User: The target is an XRE-family HTH domain transcriptional regulator from Pseudochelatococcus contaminans: MITPTQSKMARAALDWSIRDLARQAAVGVSTVTRFENGQGEPIPATVQAIKLALEAEGIRFTEHGVEMPALGGNDE

The starting binder is a nanobody, numbered sequentially along its chain: QVQLQESGGGLVQAGGSLRLSCAASGGTLRNFFGGWFRQAPGKEREFVAASSGSGGRTYYADSVRGRFTISRDNAKNTVYLEMNSLKPEDTAVYYCAAVPPPPWNVRDPSEWSFWGQGTQVTVSS

Predicted structure:
């Protein structure tokens, strides 16, 4: 599972707010907020939804961080 | 199982415009890269355009940059290709494609998991 820190790093790379991530992951804004703040124990399906939304933008999660490769071309 | 269906192809004069649609069923495209490829007779299938899941990252073949626009509407589970300033060289069967994230190279047809059946676009002089 990705960590709260990795989620924040990915959002920064995308210039996304918590609201942007919540919309794309189809989860509540408060759910993303609690996850990124380390509050409560989010269910694995919720963490997976967040991860998939970020990966759908070309984010790759490394052991302790994130990458955003060019994916074979120019971003437009 | 995601299934893709293209529409909007047809015959158009050079300089004209067409808008292609790719509707998905059996699953959501929200978390997939969406893309368009084309194949002219006697040629290999070639990359046209790709879009990230949100639509925030887009990619174009050099031959269509500035003339074609990829977009998507995740609420409608649909990816679009707006084609302007069409040339006879754009004549091809256009295929919609989708791939679960993250792809390594969006321009490589072998990266893409799901394909539509294609829609013919013919640009006359």

How does it sit?

Model: Its CDR2 reaches from the target's Glu57 to the C-terminal tail, where binder Arg57 forms a salt bridge with Asp75 and framework Arg65 forms another with Glu76. CDR3 lies along target Glu55, Ala56, Arg60, Leu71 and Gly72, while CDR1 contributes Arg30, Asn31 and Phe33. All structures and binding effects here, however plausible, are computed rather than measured.

User: Binder Phe33 rests against target Ala56, Glu57, Gly58 and Leu71. Is binding lost with F33Y?

Model: Yes, predicted binding declines, so the start remains the reference, the best design so far. Tyrosine keeps Ala56 and Leu71 but loses the other two. Its hydroxyl finds no partner and may fit poorly here.

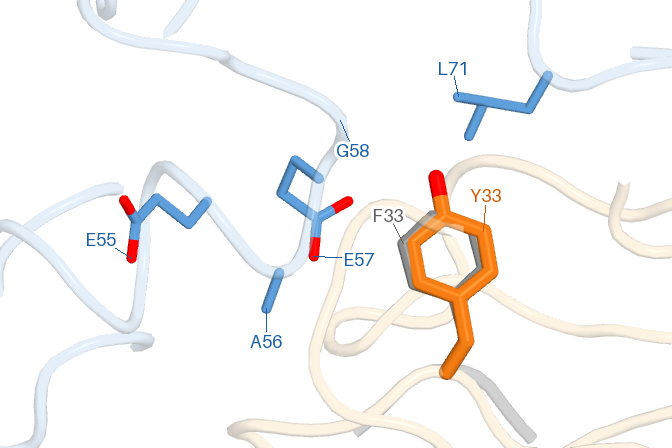
F33Y beside target Ala56, Glu57, Gly58 and Leu71, with the old side chain gray, the new one orange and target residues blue. Only one of the repeated predictions is pictured each time, with dashes for its possible hydrogen bonds; the discussion ignores those that don't recur across predictions.

User: Binder Gly56 only grazes target Glu57. Would the G56T variant outcompete the reference?

Model: Plausibly not; they look evenly matched, and the reference stays. Threonine hydrogen-bonds to Glu57, but binder Arg30, Asn31 and Tyr59 each lose a contact, perhaps cancelling the gain.

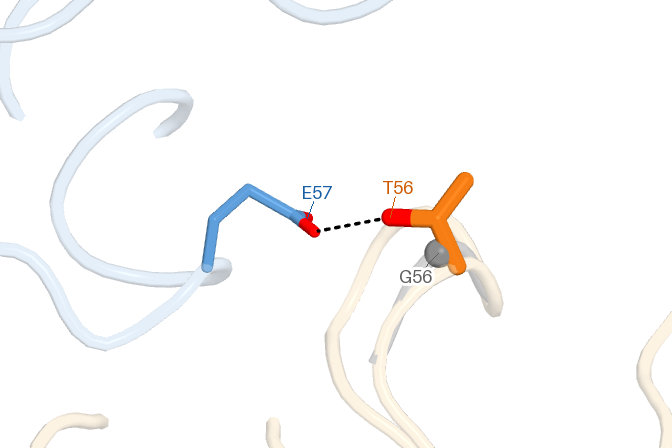
G56T beside target Glu57.

User: Binder Trp104 leans on target Arg60. Evaluate W104Q: better binder, worse binder, or equivalent?

Model: A better binder, by prediction, and the new reference. Glutamine only brushes target Leu71 and Gly72. Binder Pro102 gains target Gly58, while CDR1 loses some contacts. The contacts don't explain the improvement, though shedding the bulky ring may let CDR3 settle.

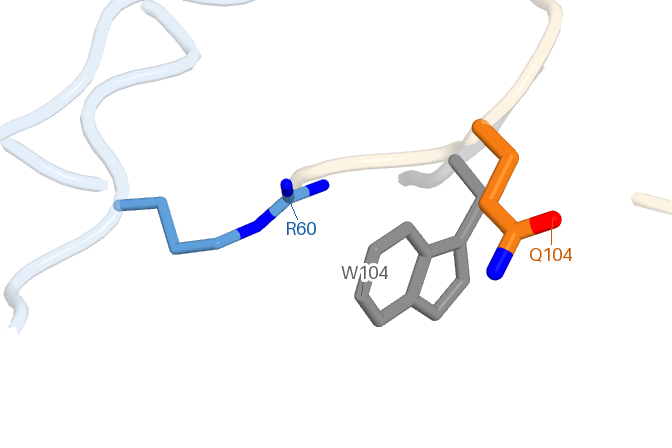
W104Q with target Arg60.

User: Binder Gly53 makes backbone hydrogen bonds to target Ala56 and Glu57, and binder Tyr59 touches target Gly73. Is binding lost with G53P and Y59H together?

Model: No, the model predicts a gain, and both enter the reference. Proline gives up those bonds and nestles against Ala56. Histidine keeps Gly73 and hydrogen-bonds to target Asp75 and the backbones of Ala70 and Gly73. Proline may stiffen CDR2, and the smaller polar ring may suit the tail, but their effects can't be separated.

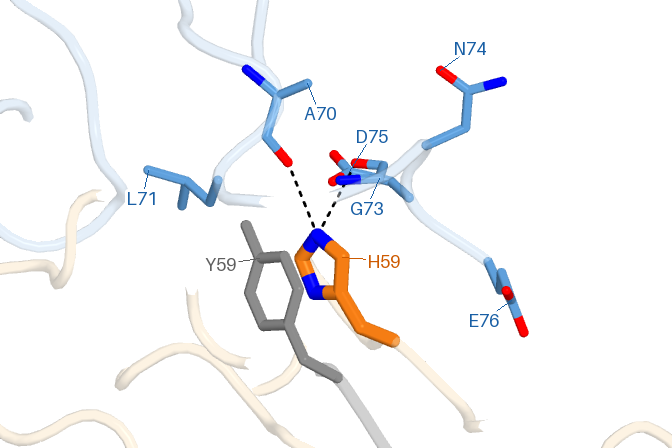
Y59H with target Ala70, Gly73 and Asp75.

User: Binder Arg30 bonds to the backbone of target Gln24, and binder Val99 has no steady contact. Binder Arg57 bonds to the backbones of target Glu57 and Pro69, touches Met68 and Leu71, and pairs with Asp75. Would R30S, R57L and V99R together outcompete the reference?

Model: No, the design would plausibly lose by a wide margin, and it is dropped. The model cannot place it reliably on the target. Leucine lacks Arg57's charge and hydrogen bonds, a likely cause, although either other replacement could contribute.

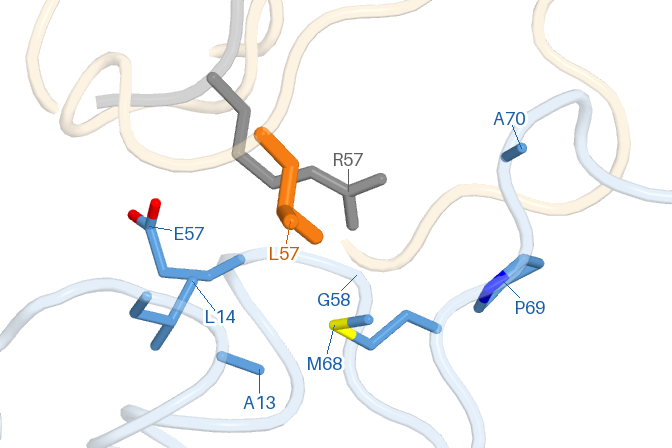
R57L with target Glu57, Met68 and Pro69.

User: Binder Val106 lies against target Leu71, and their backbones share a hydrogen bond. Evaluate V106T: better, worse, or equivalent?

Model: A far worse binder in the prediction, so valine stays. Threonine still touches Leu71, but the backbone bond goes. Binder Arg57 also loses target Asp75, and binder Thr58 loses its bond to Glu76. A polar group beside the leucine may unsettle the whole tail.

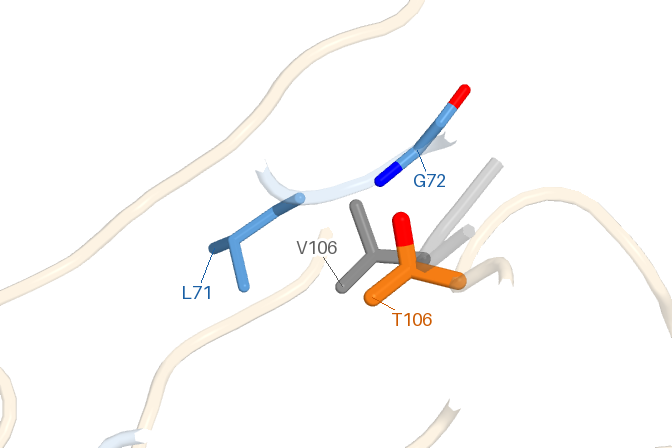
V106T beside target Leu71 and Gly72.

User: Binder Thr58 pairs backbone to backbone with target Glu76. Is binding lost with T58L?

Model: No, it's predicted to be preserved, and the reference is unchanged. Leucine keeps the bond, though binder His59 loses one to target Gly73. A main-chain link probably has no need of threonine's hydroxyl.

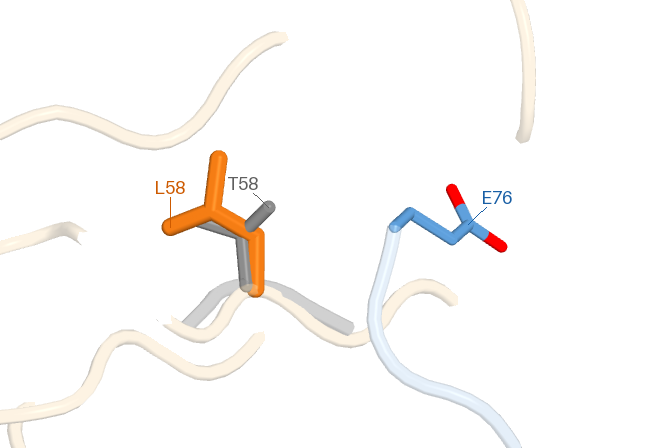
T58L beside target Glu76.

User: In the current reference, binder Gly56 has no steady contact. Would G56T outcompete this one?

Model: Yes, plausibly it would, and it becomes the reference. Threonine now hydrogen-bonds to target Trp16, and binder Arg57 gains target Leu14. The same replacement was neutral when it bonded to Glu57, so the intervening changes may have given it a more useful partner.

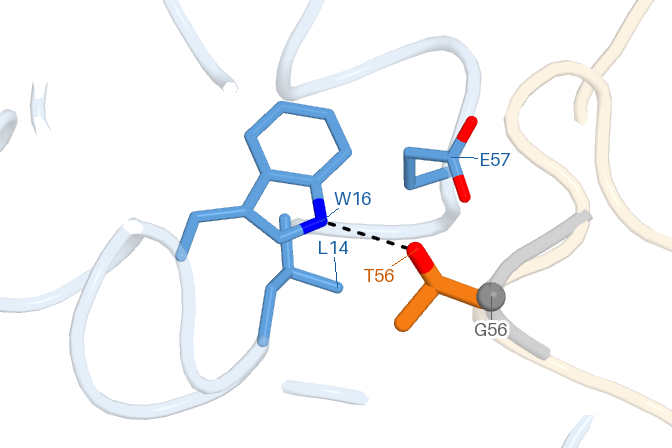
G56T with target Leu14, Trp16 and Glu57.

User: Binder Arg30 bonds to the backbones of target Arg23 and Gln24, binder Ser52 bonds to target Glu57, and binder Arg57 spans target Leu14, Glu57 and the tail. Evaluate R30G, S52F and R57Y together.

Model: A much worse binder, as computed, with no dependable placement, so none is kept. Phenylalanine cannot supply serine's hydrogen bond and may crowd the site, while tyrosine cannot form arginine's salt bridge. The blame can't be assigned to one replacement.

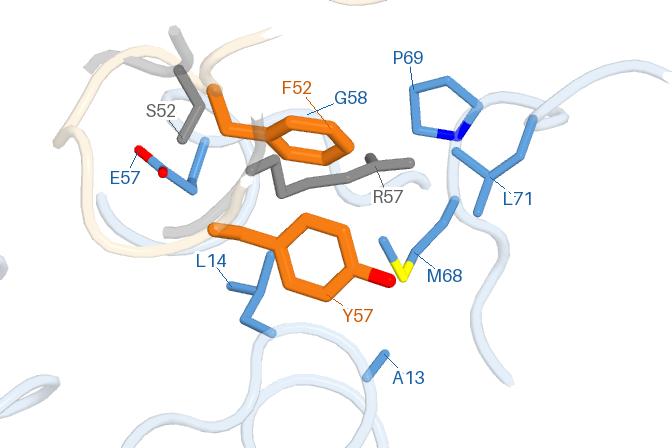
R57Y and S52F with target Leu14, Glu57, Met68 and Pro69.

User: Binder Phe33 touches target Leu71. Binder Ser54 lies against target Trp16 and Gln24 and bonds to Glu57 through both side chain and backbone. Is binding lost with F33I and S54A?

Model: Yes, predicted binding falls sharply, and both are discarded. Isoleucine hardly reaches Leu71. Alanine keeps its neighbours and the backbone bond but has no hydroxyl for Glu57. Several tail contacts also go. Losing either the ring or the hydroxyl could be responsible.

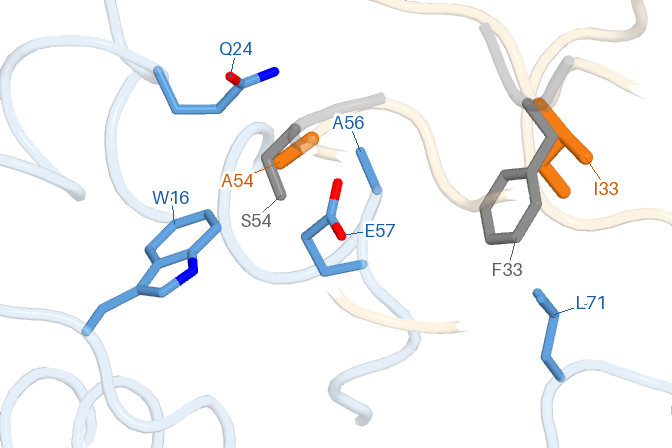
S54A and F33I with target Trp16, Gln24, Glu57 and Leu71.

User: Binder Val106 still has its backbone bond to target Leu71. Would V106T outcompete the present reference?

Model: No, plausibly it would lose, so valine stays. This time threonine keeps the bond and touches Leu71, and binder Arg107 gains a salt bridge to target Asp75. Yet binder Arg57 again loses Asp75, and binder Thr58 its bond to Glu76. That shared disturbance of the tail may explain both results.

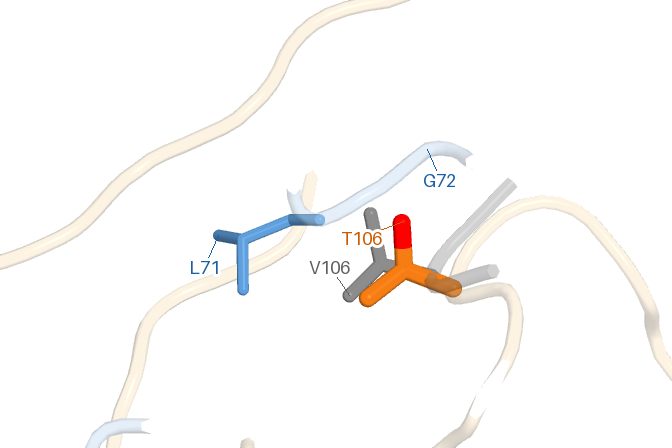
V106T with target Leu71 and Gly72.

User: Binder Arg57 holds target Glu57, Pro69 and Asp75, binder Pro102 touches target Gly58, and binder Asn105 skims target Leu71 and Gly72. Evaluate R57V, P102N and N105Y together.

Model: A far worse binder by prediction, and it is set aside. No trustworthy arrangement emerges. Valine is too short and nonpolar to stand in for arginine, but the CDR3 replacements could also reshape their loop.

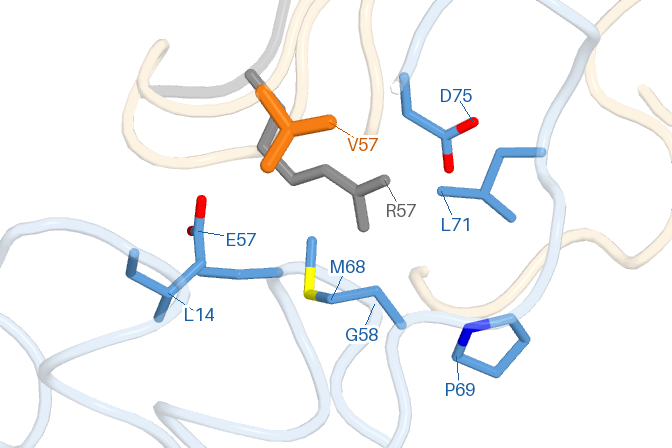
R57V with target Glu57, Met68, Pro69 and Asp75.

User: Binder Arg30 bonds to the backbones of target Arg23 and Gln24, binder Thr58 to that of Glu76, and binder Pro101 touches target Ala56. Is binding lost with R30K, T58V and P101V?

Model: No, a gain is predicted, and all three join the reference. Lys30 and Val101 have no steady contacts, while Val58 keeps the backbone bond and also presses against Glu76. Binder Phe33, Pro102 and Asn105 gain target Glu57, Ala56 and Gly72, respectively, though His59 loses its bond to Ala70. The loops may sit more snugly, but no single replacement can take the credit.

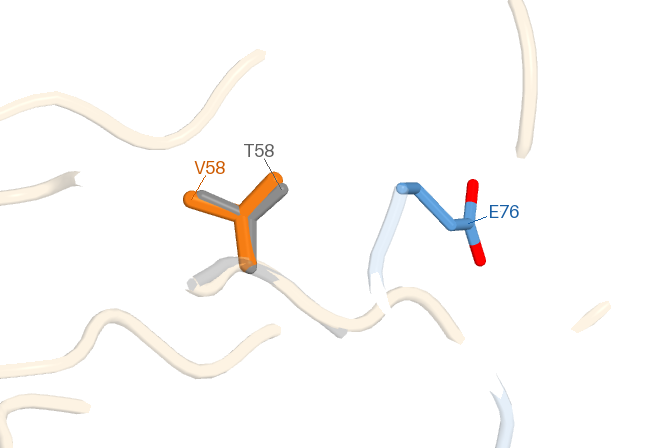
T58V beside target Glu76.

User: Binder Pro103 makes only glancing contact with target Leu71. Would P103L outcompete the reference?

Model: No, it would be expected to lose, so proline stays. Leucine does meet Leu71, and binder Val101 reaches target Ala56, but binder Pro102 loses Ala56 and Gly58. Pro103 probably matters by shaping the loop.

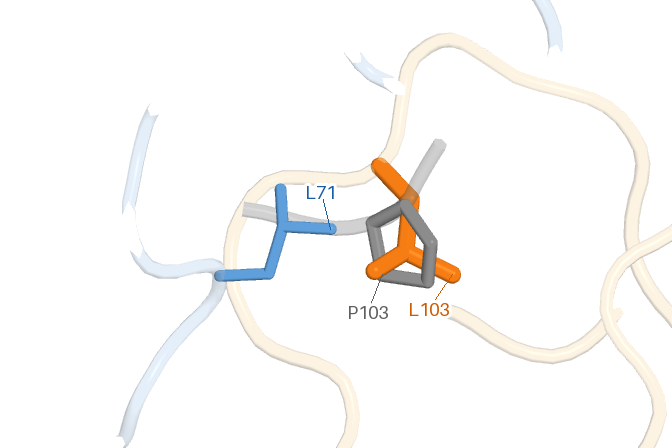
P103L beside target Leu71.

User: Binder Phe33 touches target Glu57 and Leu71, binder Val58 holds target Glu76, and binder His59 touches target Gly73 and bonds to Asp75. Evaluate F33V, V58A and H59Y together.

Model: A much worse binder in the model, so the reference stands. Val33 only brushes target Ala56, Ala58 leaves Glu76, and Tyr59 lies against Leu71 and Gly72 without bonding to Asp75. Binder Arg57 loses its salt bridge too. Together, the replacements seem to release the end of the tail.

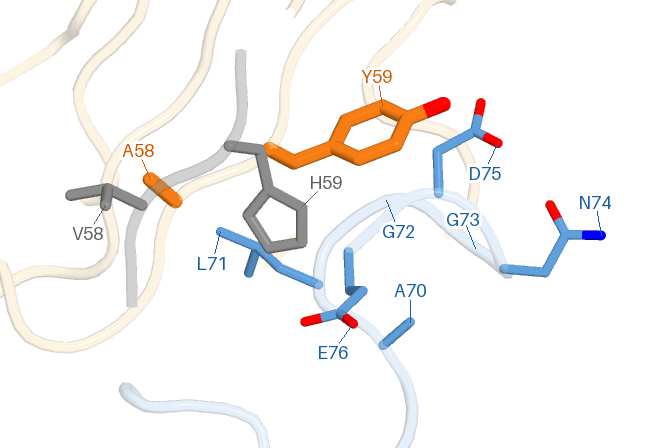
H59Y and V58A with target Leu71, Gly72, Asp75 and Glu76.

User: Binder Asn105 sits against target Gly72. Is binding lost with N105T?

Model: Yes, modelled binding declines, and asparagine stays. Threonine keeps Gly72, so the local contact doesn't explain it. Further away, binder Val58 loses target Glu76 and binder Arg57 fits less closely against Asp75, suggesting that the tail shifts.

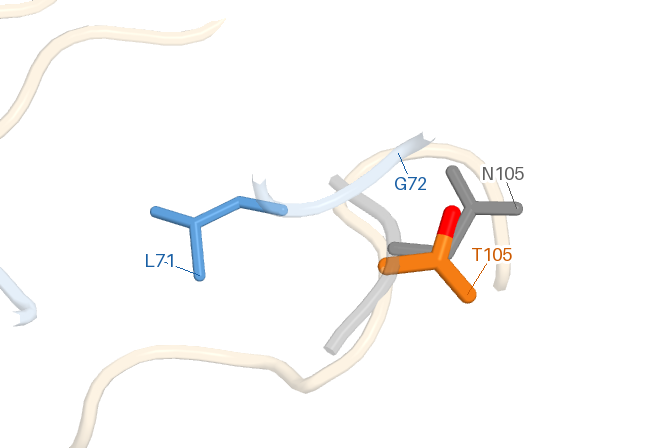
N105T beside target Leu71 and Gly72.

User: Binder Thr56 hydrogen-bonds to target Trp16, and binder Gln104 shares a backbone bond with target Gly72. Would T56V with Q104R outcompete the reference?

Model: No, plausibly it would lose, and neither is kept. Both bonds vanish, leaving only faint contacts. Valine has threonine's shape without its hydroxyl, and arginine may displace the CDR3 backbone. Either could account for the decline.

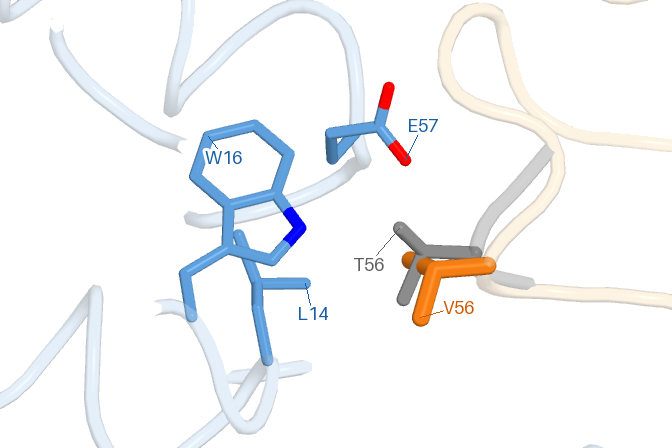
T56V with target Leu14, Trp16 and Glu57.

User: Binder Ser52 bonds to target Glu57, and binder Val58 holds target Glu76 by backbone bond and close contact. Evaluate S52N with V58P.

Model: A far worse binder, the model predicts, so both are dropped. Asparagine still bonds to Glu57, but proline, which has no backbone NH, loses Glu76. The nanobody shifts, breaking the bonds from its Thr56 to target Trp16 and from its Arg57 to target Glu57 and Pro69. Either replacement may distort CDR2.

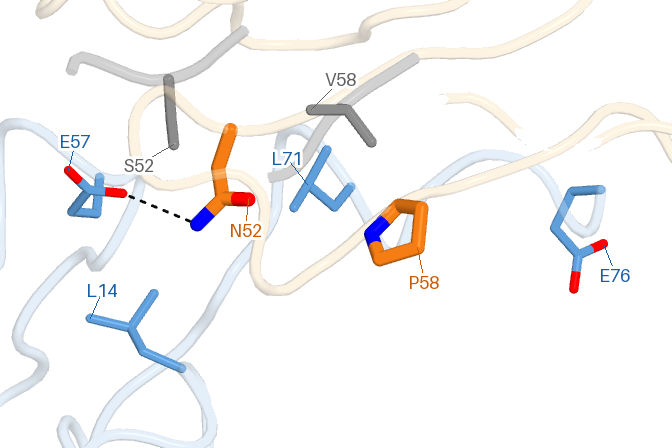
S52N and V58P with target Glu57 and Glu76.

User: Which design is best overall, and what does this target want?

Model: The best carries R30K, G53P, G56T, T58V, Y59H, P101V and W104Q. It is predicted to bind far better than the start, with a confidently modelled interface: QVQLQESGGGLVQAGGSLRLSCAASGGTLKNFFGGWFRQAPGKEREFVAASSPSGTRVHYADSVRGRFTISRDNAKNTVYLEMNSLKPEDTAVYYCAAVPVPPQNVRDPSEWSFWGQGTQVTVSS

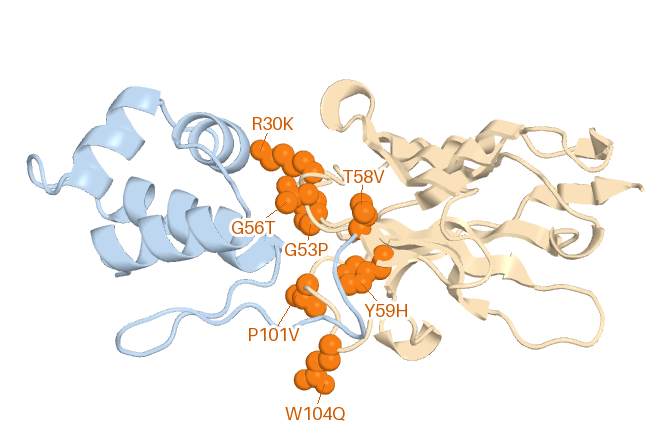
The final complex, with the target pale blue, the binder pale orange and side chains that differ from the start as orange spheres.

The predictions favor a CDR2 that grips both target Glu57 and the acidic tail. That means small hydroxyl side chains at binder positions 52 and 54 for Glu57, Pro53 against target Ala56, and Thr56 for target Trp16. Binder Arg57 and His59 hold Asp75, while Tyr60 and Arg65 hold Glu76. Binder position 58 needs its backbone bond to Glu76, which threonine, leucine and valine all supply.

Around target Leu71 and Gly72, the predictions favor binder Phe33, Asn105 and Val106, glutamine over tryptophan at 104, and Pro103 to support the loop. Binder Arg30's hydrogen bonds appear dispensable.

They argue against tyrosine at binder position 33, leucine at 103, and threonine at 105 or 106. Every design that replaces Arg57 loses a reliable placement, though always alongside other changes. Above all, avoid loosening the hold on target Asp75 and Glu76, a loss that recurs among designs predicted to bind worse.